Redesigning a minibinder against a DUF5659 protein

The target is a DUF5659 domain-containing protein from Pseudomonadota, possibly just one domain of it: MKQNICTSDIVLAATLKVQGFQLDRIEKQGNRGIFHFPDVPRSTIQDFDLGKCLVEPAEFNNAIKALTTATRRII

The starting design is a 92-residue helical minibinder: SDVDEEFDRIWDKFMNAMAKKIRRIVKNNDVSDLSEDELKRLFAQVSDIIAKYQAEFEEFVEKNPDAKDIVEELFSESSMYQRFLLLLRSLA

In silico complex, binder last:
């Protein structure tokens, strides 16, 4: 079962990005980014919450930096 | 931009220090099948690294107030613990 994820949790967003899920858009509320990912399996979110997700550490680090920069660029 | 480059520089140092420490934890401990209490004890071993870089990012936020919300999110207890678990399992 899949769902559309809308989250301000940048750790979750970076994990989804590294795992190959498509970032649909970033919505800026003040200085805070809201990250939108369509069609994410519920099991992926459950695995993240349980600390079961795996990421390549350099890719995860790069995803955090990319999301931070992209959020700052939104006017 | 200079702000993005400064953020990236501090973040890289932080994540490199975290990864180095977590690799030592993984080398020196059997991290399979740990209880929640054992995981929290291991998480406590990175507290000095977290405190050091949280202080550096507080200085960064003083110069770049627009970054306050993202830095607060990155250093929230839930984000730090979730990131720790993610790296621990990925480096195991």
């Amino acid at each position: 079962m899949k769902q559309n994820i809308c989250t301000s949790d940048i750790v979750l967003a970076a994990t989804l990005k590294v795992q190959g899920f498509q970032l649909d858009r970033i919505e800026k509320q003040g200085n805070r980014g809201i990250f939108h990912f369509p069609d994410v399996p519920r099991s992926t979110i459950q695995d993240f919450d349980l600390g079961k997700c795996l990421v390549e550490p350099a890719e995860f680090n790069n995803a955090i930096k990319a999301l931070t920069t992209a959020t700052r660029r939104i006017i | 931009s200079d702000v993005d480059e400064e953020f990236d520089r501090i973040w890289d140092k932080f994540m490199n220090a975290m990864a180095k420490k977590i690799r030592r934890i993984v080398k020196n401990n059997d991290v399979s099948d740990l209880s929640e209490d054992e995981l929290k004890r291991l998480f406590a071993q990175v507290s000095d690294i977290i405190a050091k870089y949280q202080a550096e990012f507080e200085e960064f936020v003083e110069k770049n107030p627009d970054a306050k919300d993202i830095v607060e999110e990155l250093f929230s207890e839930s984000s730090m613990y979730q990131r720790f678990l993610l790296l621990l399992r990925s480096l195991a």

Three binder helices form the interface. Helix 1 follows a target helix from F60 to R72, helix 3 reaches target D9, I10, I64 and T68, and helix 4 covers target F48, the G51 to V55 loop, P57 and F60. Every structure and binding outcome here is computed, and none has been checked by experiment. The running best is initially the starting design, and all replacements are in the binder.

1. Is F7Q+D66E good or bad for predicted binding? Bad, by a wide margin. Binder F7 rests against target T68, whereas Q7 hydrogen-bonds to T68 and R72. E66 also reaches R72, where D66 only grazed target N31. However, binder V3, D4 and Q82 lose packing contacts. The new polar bonds may be poor payment for an aromatic ring, but this round cannot separate the two replacements.

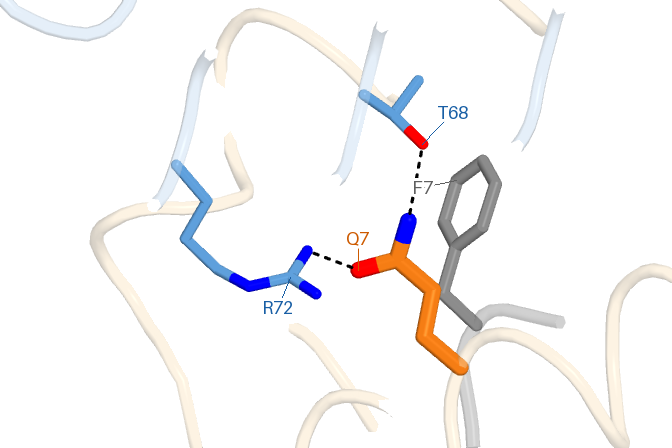
F7Q beside target T68 and R72, with the old side chain gray, the new one orange and target residues blue. Here and below, any dashes link polar atoms that lie close in one sampled model; the text goes by what most predictions agree on, which may be fewer bonds.

2. Frankly, is D12Q+R89Y bad news? Yes, predicted binding suffers badly. Binder Q12 still hydrogen-bonds to target N61, but the salt bridge from D12 to target K65 becomes a neutral hydrogen bond. Binder R89 lies along the target loop and bonds to the G51 backbone, while Y89 merely brushes G51 and L54. Either loss could be responsible.

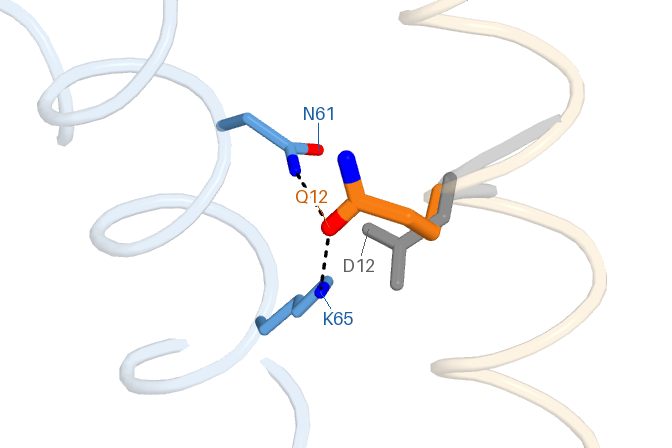
D12Q with target N61 and K65.

3. Can anyone tell me whether F7W gains or loses affinity relative to the running best? It is predicted to lose affinity. The larger ring keeps contact with target T68 and adds a hydrogen bond to it, and binder Q82 picks up target V11. Yet binder V3, D4 and L74 slip from target R72, T69 and I10. Glutamine and tryptophan both accompany a loosened start of helix 1, suggesting that phenylalanine fits this space particularly well.

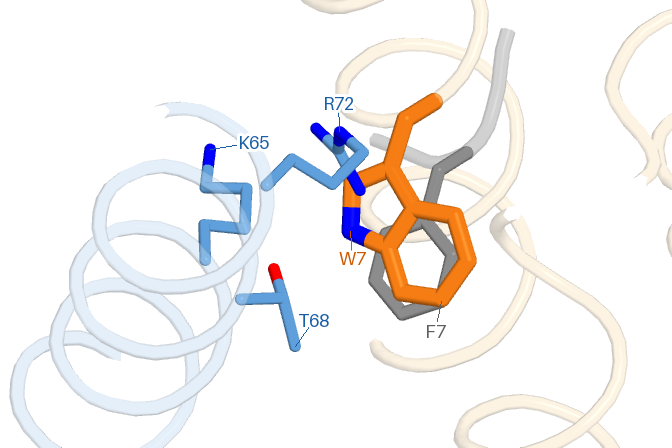
F7W with target K65, T68 and R72.

4. Is A67L+Q82K worth pursuing? Yes, it is predicted to bind better. Binder A67 has no lasting contact, but leucine reaches target R72, whose long side chain offers a nonpolar surface. Binder D66 now forms a salt bridge with that arginine. K82 keeps glutamine's contact with target F48 and pairs with target D9. Either replacement could be helping, and both enter the running best.

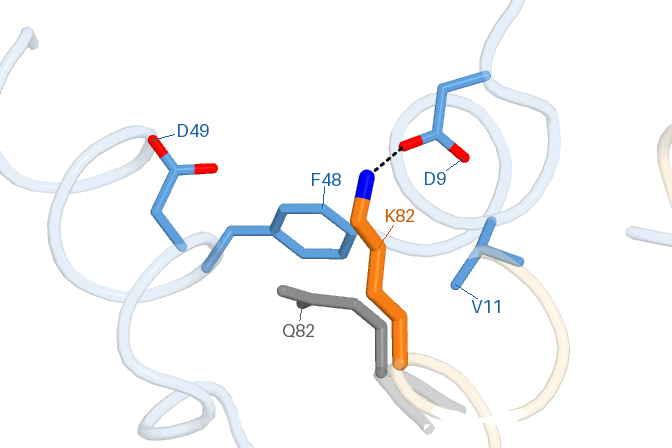
Q82K with target D9, V11, F48 and D49.

5. Is E73K a gain-of-affinity replacement? No, it reduces predicted affinity. Binder E73 sits close to target D9, another acid, so reversing its charge looks attractive. K73 does touch D9, but forms no salt bridge. The contacts do not explain the decline, and E73 stays.

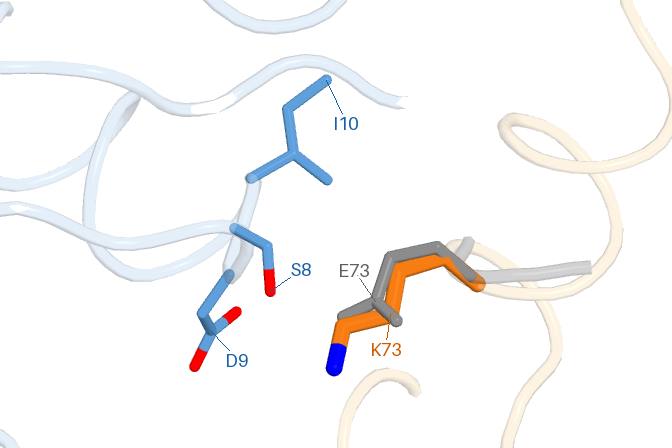
E73K with target S8, D9 and I10.

6. For predicted binding, is W11M+A19V an upgrade or a downgrade? An upgrade. Binder M11 gives up tryptophan's hydrogen bond to target N61 but still lies against I64 and K65. V19 grazes target P57, where alanine had no stable contact, and binder M15 reaches P57 too. Binder K82 trades its D9 salt bridge for contact with target D49, and R89 shifts its backbone bond from target G51 to K52. Flexible methionine may let the helix settle more comfortably, though valine could also contribute. Both are carried forward.

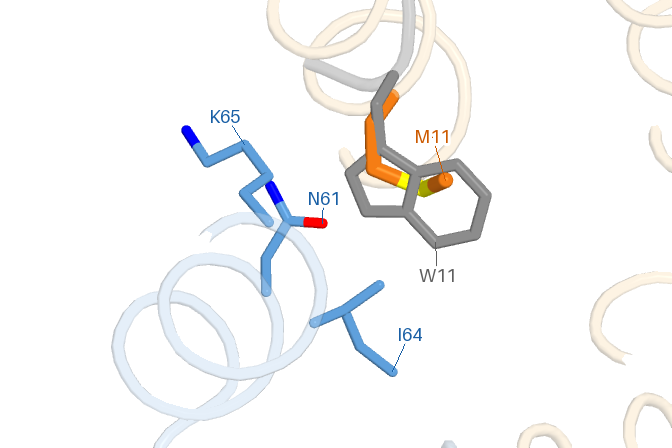
W11M with target N61, I64 and K65.

7. Good or bad for binding: L85M? Neither, according to the prediction. Both side chains lie against target G51, although binder K82 loses its contact with D49. Glycine exposes bare backbone, which either nonpolar residue can presumably cover. The running best keeps leucine.

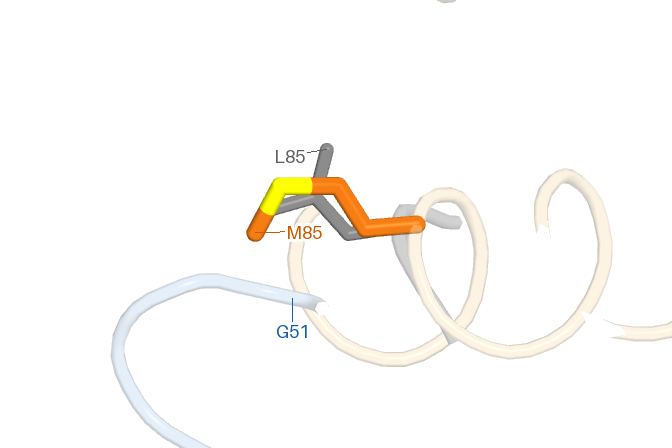
L85M with target G51.

8. Does D12I spell trouble for binding? Yes, predicted binding falls sharply. Isoleucine can make neither the hydrogen bond to target N61 nor the salt bridge to K65, and hardly reaches either residue. Binder K82 regains its bridge to target D9, without rescuing the design. This replacement isolates position 12 and, together with round 2, suggests that aspartate's negative charge matters.

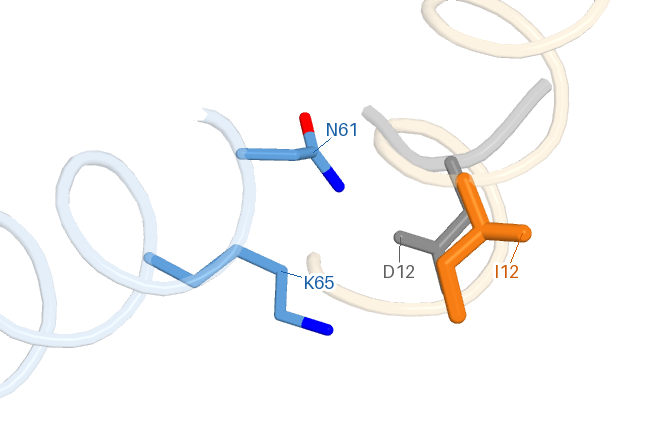
D12I with target N61 and K65.

9. Would you say D8S+L67K loses or gains affinity? It loses predicted affinity. Binder S8 hydrogen-bonds to target K65, which D8 simply leans against. K67 replaces leucine's packing with a positive charge close to target R72, and binder V3 and D4 lose their hold on R72 and T69. Repulsion is a plausible cause, but removing an acid beside K65 could also hurt.

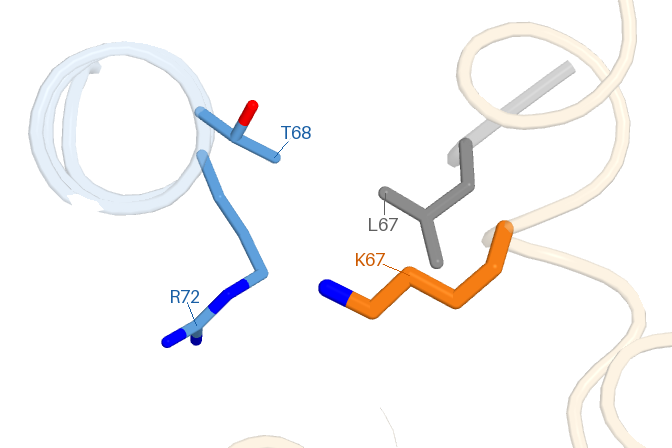
L67K with target T68 and R72.

10. Is R83V worth taking further? Yes, it is modelled as a better binder. Binder R83 touches target F60, while valine contacts both F60 and V11. Binder M15 also moves from target P57 back to F60. A compact nonpolar side chain probably suits this hydrophobic patch better than a long, charged one. V83 joins the running best.

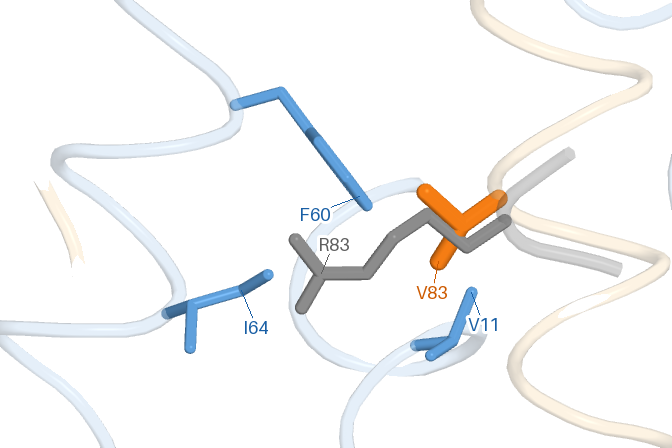
R83V with target V11, F60 and I64.

11. Does R24K+D69E bring a gain in affinity? No, predicted affinity is about the same. Neither arginine nor lysine at binder position 24 holds on to the target, and both acids at position 69 lie against target R32. Each replacement preserves charge, and neither is kept.

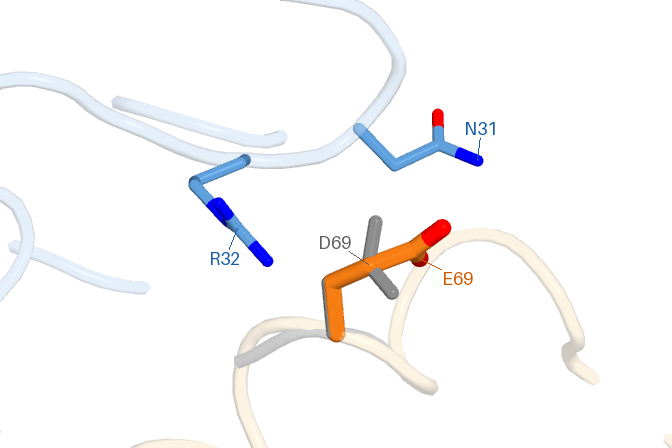
D69E with target N31 and R32.

12. Is N16A an upgrade or a downgrade? Neither; it is predicted to be a sideways move. Binder position 16 is on helix 1 but makes no persistent target contact with either side chain. Trimming it presumably takes nothing from the interface, and the running best stands.

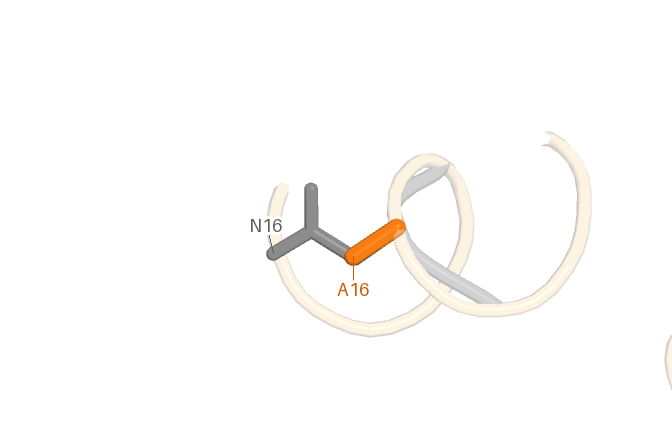
N16A, with no target residue near enough to draw.

13. Is D69E on its own good or bad? Neither good nor bad for predicted binding. The longer acid on helix 3 meets target R32 just as aspartate does, without forming a salt bridge. This also suggests that round 11 hid no opposing effects. D69 stays.

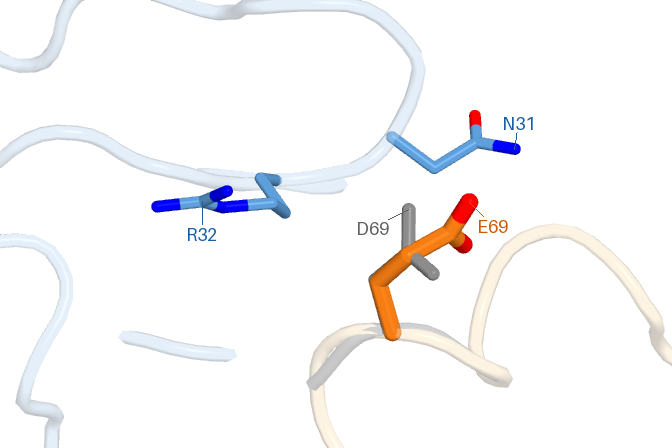
D69E with target N31 and R32.

14. Honestly, is L85V+L91K bad news? No, the prediction is neutral. Binder V85 still covers target G51, but K91 abandons leucine's contact with target P57. Binder K82 returns from target D49 to D9, R89 bonds to the G51 backbone again, and E73 leaves target S8 and D9. These exchanges may balance out, or the end of helix 4 may contribute little. Neither replacement is adopted.

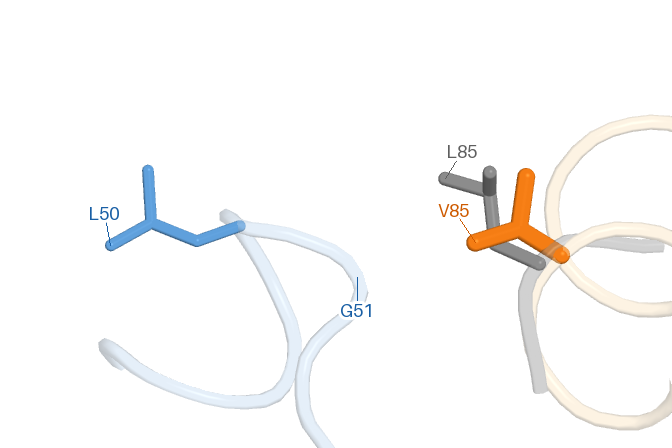
L85V with target L50 and G51.

15. Could you tell me whether P65M loses or gains affinity? Neither a gain nor a loss is predicted. Proline and methionine at this point on binder helix 3 both only skim target N31. The position seems too peripheral for the extra length to help, and proline remains.

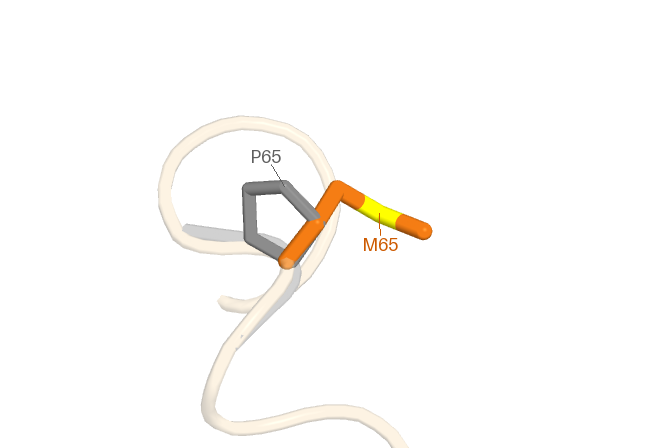
P65M, with no target residue near enough to draw.

16. Is L74R worth pursuing for binding? No, it is predicted to bind far worse. Binder L74 nestles against target I10 and I64. With arginine, the complex cannot be modelled reliably, so there are no new contacts to interpret. Forcing a long, charged side chain against two isoleucines probably disrupts the hydrophobic centre of the interface.

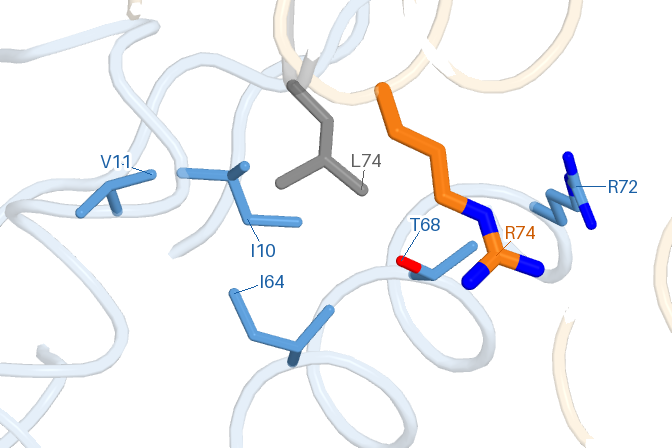
L74R with target I10, V11, I64, T68 and R72.

The best design overall comes from round 10 and carries W11M+A19V+A67L+Q82K+R83V. Its interface is modelled with confidence, and it is predicted to bind far better than the start: SDVDEEFDRIMDKFMNAMVKKIRRIVKNNDVSDLSEDELKRLFAQVSDIIAKYQAEFEEFVEKNPDLKDIVEELFSESSMYKVFLLLLRSLA

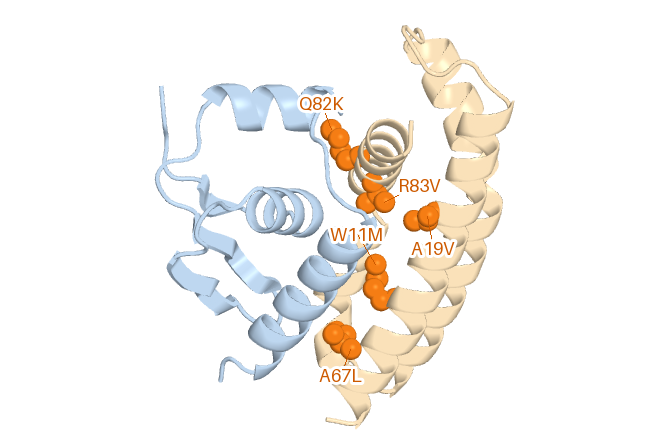
The final complex, with the target pale blue, the binder pale orange and side chains that differ from the start as orange spheres.

So what does this target want? The predictions favor nonpolar side chains over target I10, V11, F60 and I64, especially binder L74 and a compact V83, with no arginine at either position. Binder M11, M15 and L86 extend that surface, although M11 arrives only alongside V19, and the other two are never varied.

Along the target helix, the predictions favor phenylalanine over tryptophan at binder position 7, against T68, and aspartate at position 12, serving N61 and K65. Near target R72 they favor leucine at binder 67 amid the acids D4 and D66, and they caution against lysine there, though the evidence comes from paired replacements. The same caveat applies to binder K82, beside target F48 and D49, and R89, which bonds to the target loop's backbone. Binder positions 16, 24, 65, 69, 85 and 91 tolerate the changes tried.

Finally, the predictions warn against judging by a single contact. F7W adds a hydrogen bond and E73K removes an apparent charge clash, yet both are expected to weaken binding.